The surface this binder covers is a greasy patch ringed by charge. On one side runs the edge of a β-strand, T3 to K6, with R5 and K6 reaching outward. In the middle sit two aromatic side chains, F48 and F55. On the other side a helix presents K106, Y107, K111 and L112, while E50, D51, D60 and D63 add negative charge around the rim. The protein is a bacterial spermidine N1-acetyltransferase, an enzyme that transfers an acetyl group from acetyl-CoA to spermidine.

Everything here, structures and binding outcomes alike, was computed by a model; nothing was measured in a lab.

Target, spermidine N1-acetyltransferase: MITLRKLQLKDVPLMLEWMHDEEAKHIFQNNFAEIDDVAAKKFVENSFREDQQHFAIVDDQDDEYLGTISLKNIDLKNKNAEYAISTRKKARGTGANQKATESLLKYGFDKLQLHRIYLNVLSSNKRAISFYKKCGFIYEGKFKDHLFIDDRYQDLEWYAICKK

The binder is a nanobody, numbered here sequentially along its chain, not by an antibody scheme. Its third binding loop, CDR3, does much of the work. In the starting model, L103 pairs backbone to backbone with the target's L4 and packs against L4, F55 and Y107. E98 forms a salt bridge with K111. CDR1 and CDR2 cover the neighboring ground, near K111, F48 and L76.

Starting nanobody: QVQLQESGGGLVQAGGSLRLSCAASGTTYTIDRMGWYRQAPGKERELVASILIVGATKYADSVKGRFTISRDNAKNTVYLQMNSLKPEDTAVYYCAVELLEYLKLTDEYDYWGQGTQVTVSS

Predicted structure:
Amino acid sequence: MITLRKLQLKDVPLMLEWMHDEEAKHIFQNNFAEIDDVAAKKFVENSFREDQQHFAIVDDQDDEYLGTISLKNIDLKNKNAEYAISTRKKARGTGANQKATESLLKYGFDKLQLHRIYLNVLSSNKRAISFYKKCGFIYEGKFKDHLFIDDRYQDLEWYAICKK
Amino acid sequence: QVQLQESGGGLVQAGGSLRLSCAASGTTYTIDRMGWYRQAPGKERELVASILIVGATKYADSVKGRFTISRDNAKNTVYLQMNSLKPEDTAVYYCAVELLEYLKLTDEYDYWGQGTQVTVSS
């Protein structure tokens, strides 16, 4: 069964696996290719705090790390937060991303009592956009030429789910 | 094992105030949720207030506007400021904590305190 837990230092080698994947440089805003073991361990140690919660996506039978799912920029006054998900290639097509997203959205809306959960994504990342739409995220707008990635300026799209 | 030390209970006249404290010790795990529950004689235990490490709070309708929950994450201590107390608030008040190992979508606590008596006289 897919469940969420706090990130642990033992997850770092598998976190680095997807961070260093050649495909990741076309998908993410951050320069993950240069993240080393020390930086990843520091990220794990600081992954759960007042404005950010980063969870490991795991199979509860073997506790194997499949990816990270997060609420960032948690704003309890305005009741919103930013969603992010990054998973290992082996998690694709397994339903793990869908189940993890359902759990995080329920946590954010029910336990944290958020009103709105949003994300951004490169317009070029068609696979992620298709996934977010299936999860119920609704398009809100586009920032044109917002990021310089892969030797060109790329558009950044914004999606959200608003409770009720 | 986690140990919860409650304090601040006692006898107070209606309209008065009390502040409950609960310090958690004996764990290296992060405490995500800290809460106060109460149980009056002949009634089931009920939520009074809870607070997550991120600061999100939840209150029973009967105490909204009168009670305030807060926490000091450096001391692993949760507080309940109880103002404008009524005889109906008379109960044993219990501290509870939920450790952060796995995301729980239910309100299940890992450890409970022994309780402290609050008595509000008319």

Each round compared one variant with the best design so far, called the template.

The first round tested Y102K in CDR3. In the template, Y102 packed against the target's R5 and hydrogen-bonded to D63. The mutation was predicted to leave binding about unchanged, so the template stayed as it was. The modelled lysine gave up both contacts and formed a salt bridge with D60 instead. One attraction probably stood in for the others: a positive side chain suits this acidic stretch of the target, even without the ring.

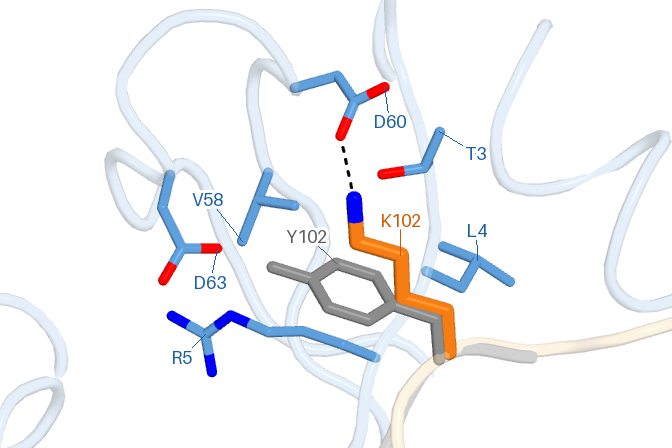
Close-up of Y102K, with the old side chain in gray, the new one in orange and the target's T3, L4, R5, V58, D60 and D63 in blue. The close-ups each come from a single predicted structure, whose polar contacts are dashed; some don't hold up in repeat predictions, and the text doesn't count them.

The next round combined two CDR3 mutations, E98D/L105Y. E98 held the salt bridge to the target's K111, and L105 packed against K106 and Y107 on the same helix. The pair was predicted to impair binding severely, and the template was kept. The model gave no reliable placement for either new side chain, so the contacts can't explain the loss. Aspartate keeps the charge of glutamate on a shorter side chain, and tyrosine is bulkier and more polar than leucine, but this round can't say which change mattered.

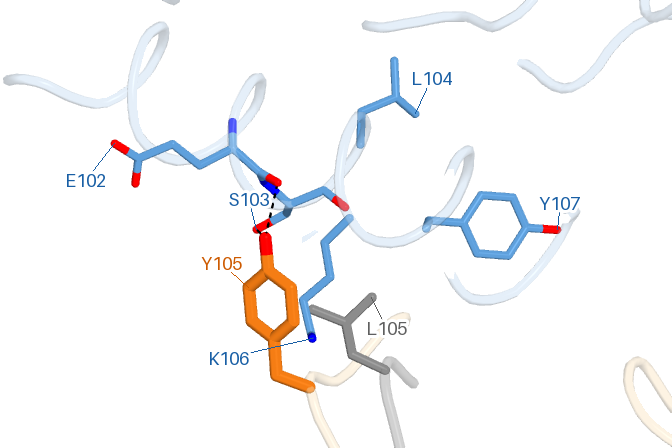
Close-up of L105Y, with the target's E102, S103, L104, K106 and Y107.

R33E came next, in CDR1. R33 lay along the target's K111 even though both side chains are positive. On charge alone, a glutamate might look like the better partner. The variant was nevertheless predicted to bind more weakly, and the template did not change. Its pose was too uncertain to show what E33 would touch, so the reason stays open. Simple charge matching, at least, was not enough to predict the result.

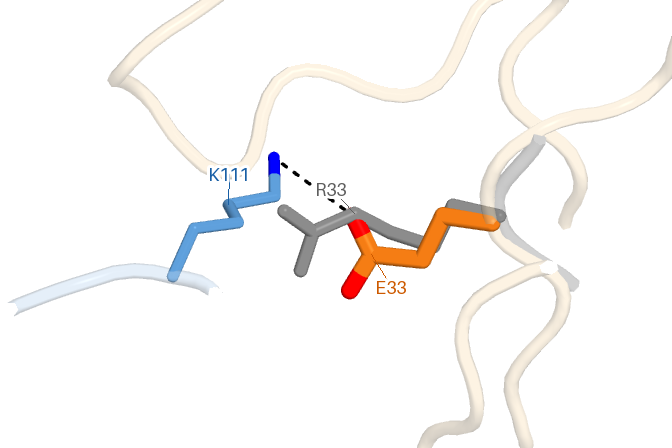
Close-up of R33E beside the target's K111.

L100M then changed a CDR3 side chain that packed on the target's K6 and F48. This mutation was predicted to improve binding, and it became part of the template. M100 kept both contacts and added F55. Methionine is long, flexible and still nonpolar, which probably let it cover more of the aromatic patch. Elsewhere, V54 now also packed on L76, and N73, in the framework, hydrogen-bonded to E50.

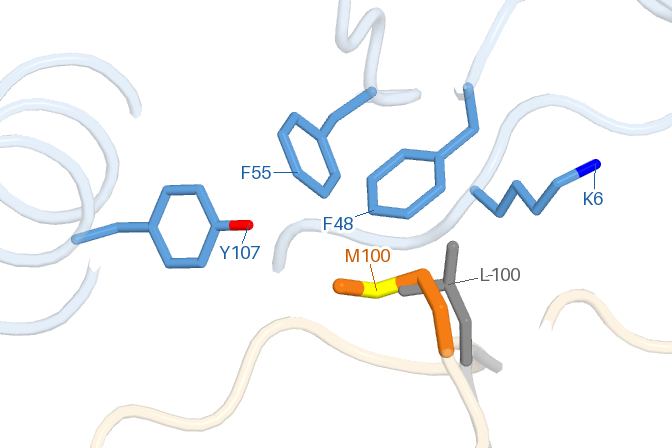
Close-up of L100M, with the target's K6, F48, F55 and Y107.

From that template, L52Q/E98D paired a CDR2 mutation with a second try of aspartate at 98. L52 packed on the target's K111, and E98 formed its salt bridge with the same lysine. Together the mutations were predicted to bind far more weakly, so neither was carried forward. Q52 still touched K111 and even reached L112, but D98 had no steady contact with the target. The lost salt bridge is a likely contributor, since the shorter acid may not reach as well. The polar glutamine may also have cost something, and the two effects can't be separated here.

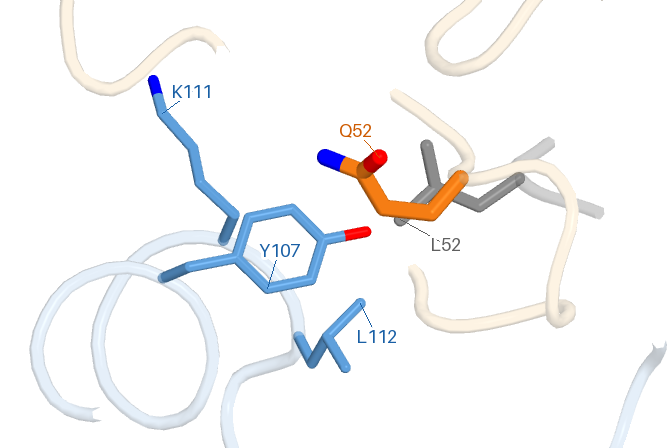
Close-up of L52Q, with the target's Y107, K111 and L112.

Position 102 returned with Y102D. In this template Y102 packed on R5, without the earlier hydrogen bond to D63. Aspartate was predicted to impair binding badly, and the tyrosine stayed. D102 made only slight contact with L4 and R5. It is a small side chain in place of a large ring, and it brings negative charge to a region that already holds D60 and D63. Both probably count against it, despite the nearby arginine.

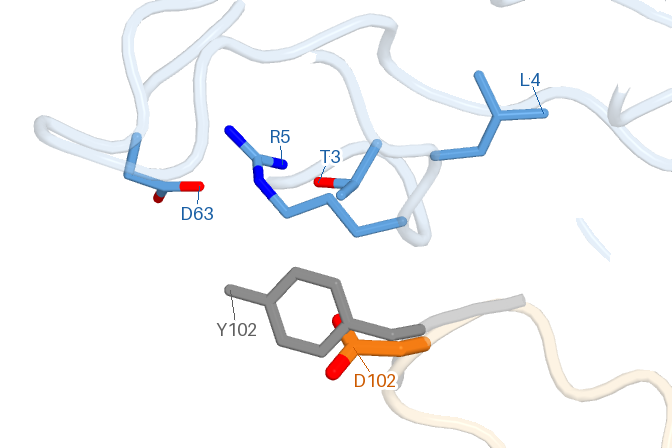
Close-up of Y102D, with the target's T3, L4, R5 and D63.

L105P followed, replacing the CDR3 leucine that packed on the target's K106 and Y107. The variant was predicted to bind far more weakly, and L105 was retained. Here the mutation stood alone, so the loss belongs to it. The model had no dependable pose for P105, which leaves the mechanism unproven, but proline is smaller and more rigid than leucine and may fill this spot less well.

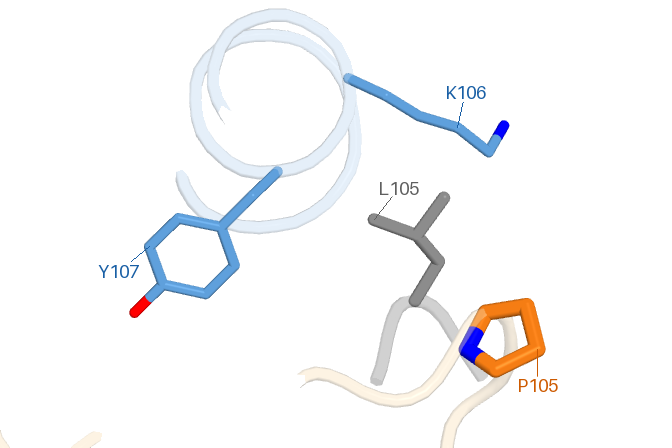
Close-up of L105P, with the target's K106 and Y107.

Another pair, D32M/E101S, touched CDR1 and CDR3. In the template, D32 packed on F48 and formed a salt bridge with K111, while E101 made a backbone-to-backbone hydrogen bond with the target's K6. The double variant was predicted to impair binding severely, and the template held. Neither new residue was placed with confidence. The damage could come from either mutation or from both, and the contacts don't settle it.

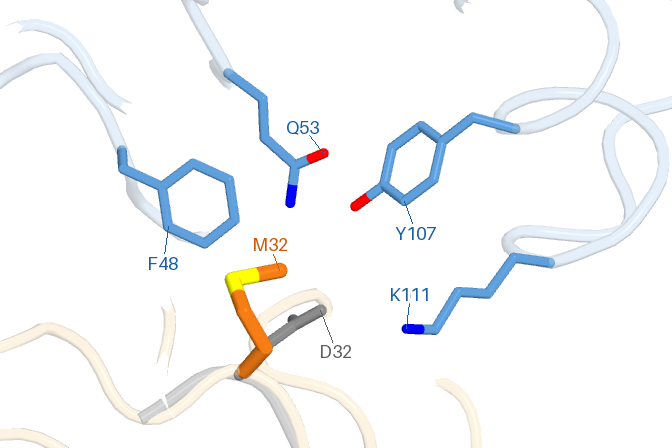
Close-up of D32M, the variant laid onto the earlier design's pose, with the target's F48, Q53, Y107 and K111.

D32L then tested a different nonpolar residue at position 32, this time alone. It was up against the same contacts, the packing on F48 and the salt bridge with K111. Predicted binding was essentially level with the template, which therefore stayed unchanged. L32 lost the salt bridge but packed on both F48 and Y107. Nonpolar contact with two aromatic rings probably made up for the missing charge pair. Some neighbors shifted too: Y102 gained contacts with T3, V58 and D63, while E101 lost its backbone bond to K6.

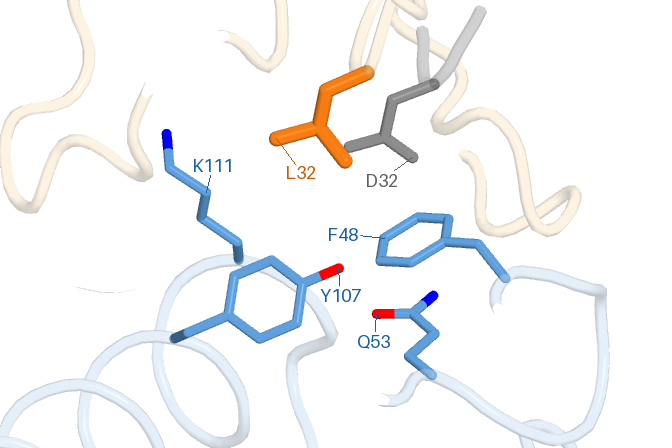
Close-up of D32L, with the target's F48, Q53, Y107 and K111.

I53G stripped a CDR2 side chain down to a hydrogen. I53 had packed on the target's F48. The mutation was predicted to weaken binding, and I53 stayed in the template. G53 only grazed E50, and the nearby contacts from V54 to L76 and from N73 to E50 disappeared as well. The likeliest reason is the simplest one: without a side chain, nothing nonpolar was left to cover the phenylalanine.

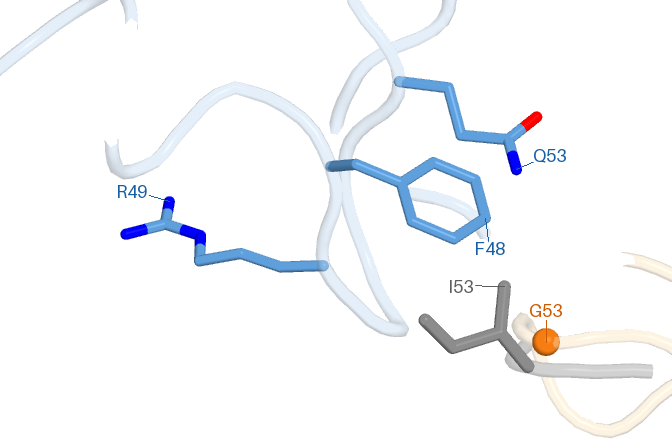
Close-up of I53G, with the target's F48, R49 and Q53.

K104E reversed a charge in CDR3. K104's recorded contact was a hydrogen bond from its backbone to the target's K111. The variant was predicted to bind more weakly, and the lysine was kept. E104 made the same backbone hydrogen bond, as a side-chain swap can allow. The listed contacts therefore don't account for the loss.

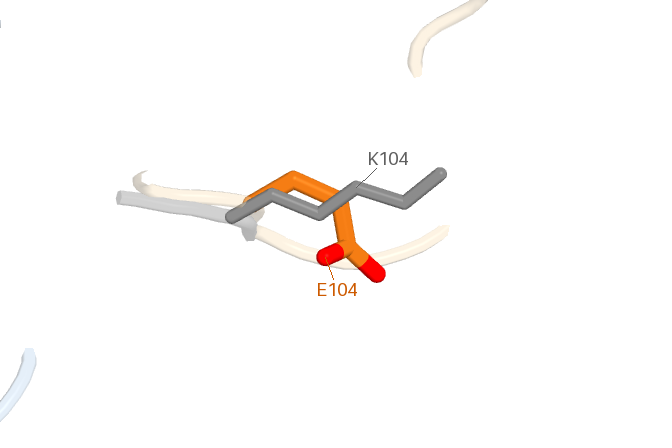
Close-up of K104E, where no target residue is close enough to be drawn.

L52F put an aromatic ring at the CDR2 position that packed on the target's K111. This variant was predicted to bind more tightly and became the new template. F52 covered both K111 and L112. Its larger nonpolar surface probably helps on this side of the helix. Other contacts were rearranged: D32 now hydrogen-bonded to Y107, V54 moved from L76 to L112, and Y102 packed on T3, while the bonds from N73 to E50 and from E101 to K6 were lost.

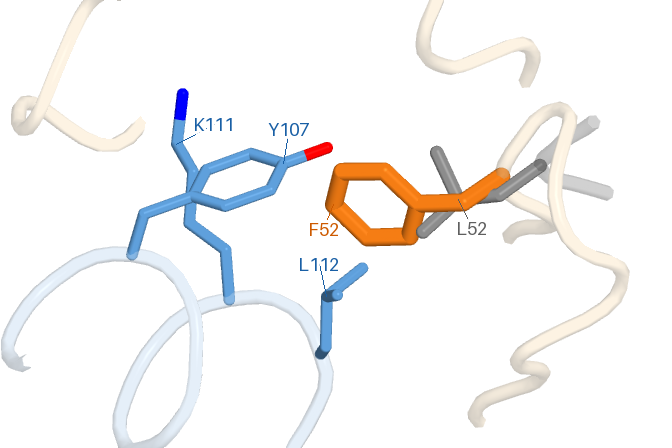
Close-up of L52F, with the target's Y107, K111 and L112.

Y102E brought the longer acid to position 102. The template's Y102 packed on T3 and R5 and hydrogen-bonded to D63. Glutamate was predicted to impair binding, so tyrosine remained. E102 kept only the contact with T3. Losing the ring and setting a negative charge near D63 and D60 both fit the result, in line with the aspartate variant.

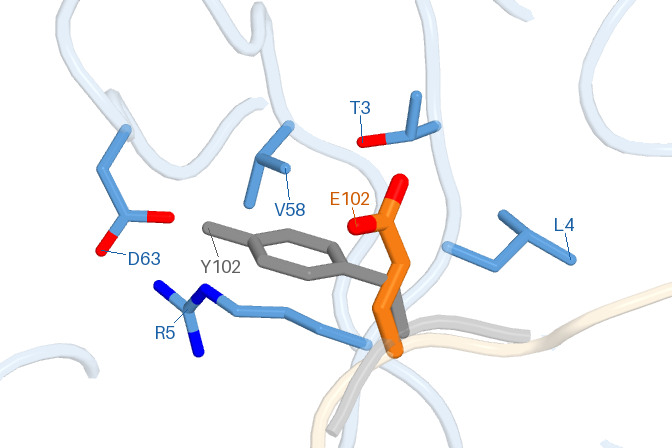
Close-up of Y102E, with the target's T3, L4, R5, V58 and D63.

G55S made a small addition in CDR2, where G55 came only lightly against the target's L76. The variant was predicted to bind more weakly, and the glycine stayed. S55 brushed both E50 and L76, so contact did not shrink. The contacts give no clear cause, though the added polar group gained no recorded hydrogen bond.

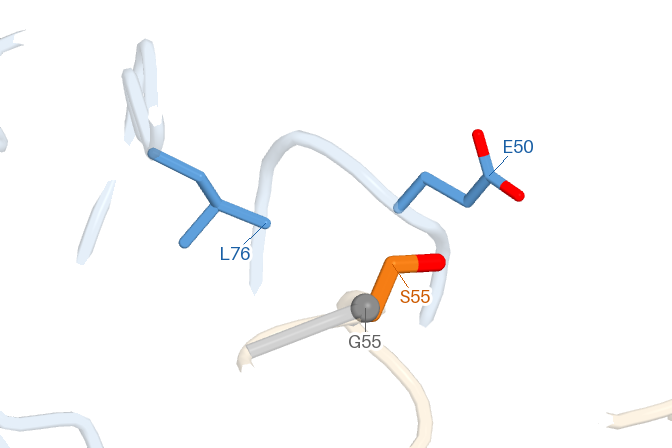
Close-up of G55S, with the target's E50 and L76.

F52S tested the recently added phenylalanine, which packed on K111 and L112. Serine was predicted to weaken binding greatly, and F52 stayed. S52 had only a faint contact with L112, and D32's hydrogen bond to Y107 went too. A small polar side chain probably can't replace the broad nonpolar cover of the ring.

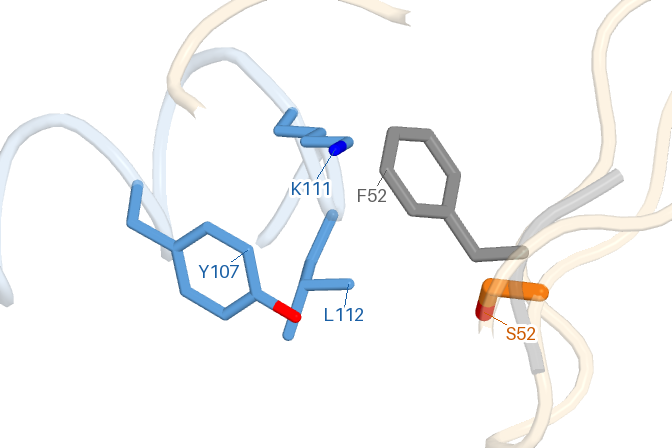
Close-up of F52S, with the target's Y107, K111 and L112.

D32L/Y109F brought leucine back to position 32, now beside F52, and added a CDR3 mutation. D32 hydrogen-bonded to the target's Y107, while Y109 had no steady contact with the target. The pair was predicted to improve binding, and both mutations entered the template. L32 packed on Y107, F52 now reached Y107 as well, and M100 added R5. V54 let go of E50 and Q53. A more nonpolar cluster around Y107 is a plausible reason. F109 still didn't touch the target, but its share can't be ruled out, because the two mutations were never separated on this template.

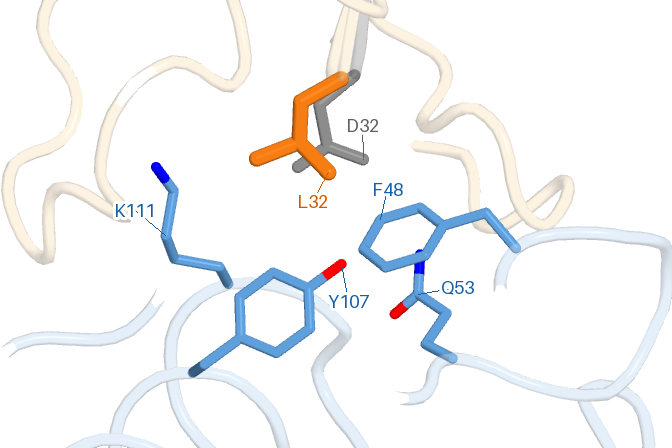
Close-up of D32L, with the target's F48, Q53, Y107 and K111.

That template is the best design of the run. It carries D32L, L52F, L100M and Y109F, and is predicted to bind much more tightly than the starting nanobody, with a confidently modelled interface.

Final nanobody: QVQLQESGGGLVQAGGSLRLSCAASGTTYTILRMGWYRQAPGKERELVASIFIVGATKYADSVKGRFTISRDNAKNTVYLQMNSLKPEDTAVYYCAVELMEYLKLTDEFDYWGQGTQVTVSS

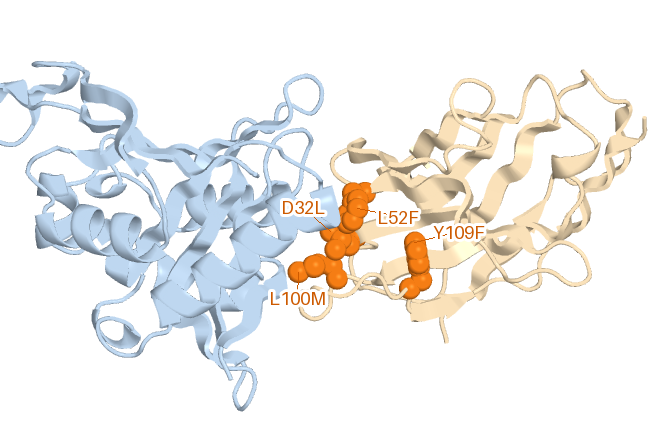
The whole final complex, with the target in pale blue, the binder in pale orange and the side chains that differ from the start as orange spheres.

What does this target want from a binder? The predictions favor broad nonpolar cover over the aromatic patch and the helix, framed by a few well-placed polar contacts. Position 52 wants a large nonpolar side chain: phenylalanine did better than leucine, and serine did much worse. Position 100 favors methionine over leucine, next to F48 and F55. Isoleucine at 53 and leucine at 105 look worth keeping, since glycine and proline there were each predicted to cost binding.

Position 102 suits tyrosine, which can pack on R5 and hydrogen-bond to D63. Lysine was tolerated, but both acids were predicted to hurt, so negative charge is best avoided near D60 and D63. Glutamate at 98 appears valuable for its salt bridge with K111. Aspartate failed there twice, though each time alongside another mutation.

Position 32 accepts leucine. It was neutral alone on an earlier template and part of a favorable pair later, so its own benefit is unproven. R33, K104 and G55 are also best left alone, even though the contacts don't explain why their replacements were predicted to do worse. Finally, L103 pairs with the strand edge at L4 and packs on F55 and Y107. It was never varied, but its many contacts make it a sensible residue to preserve.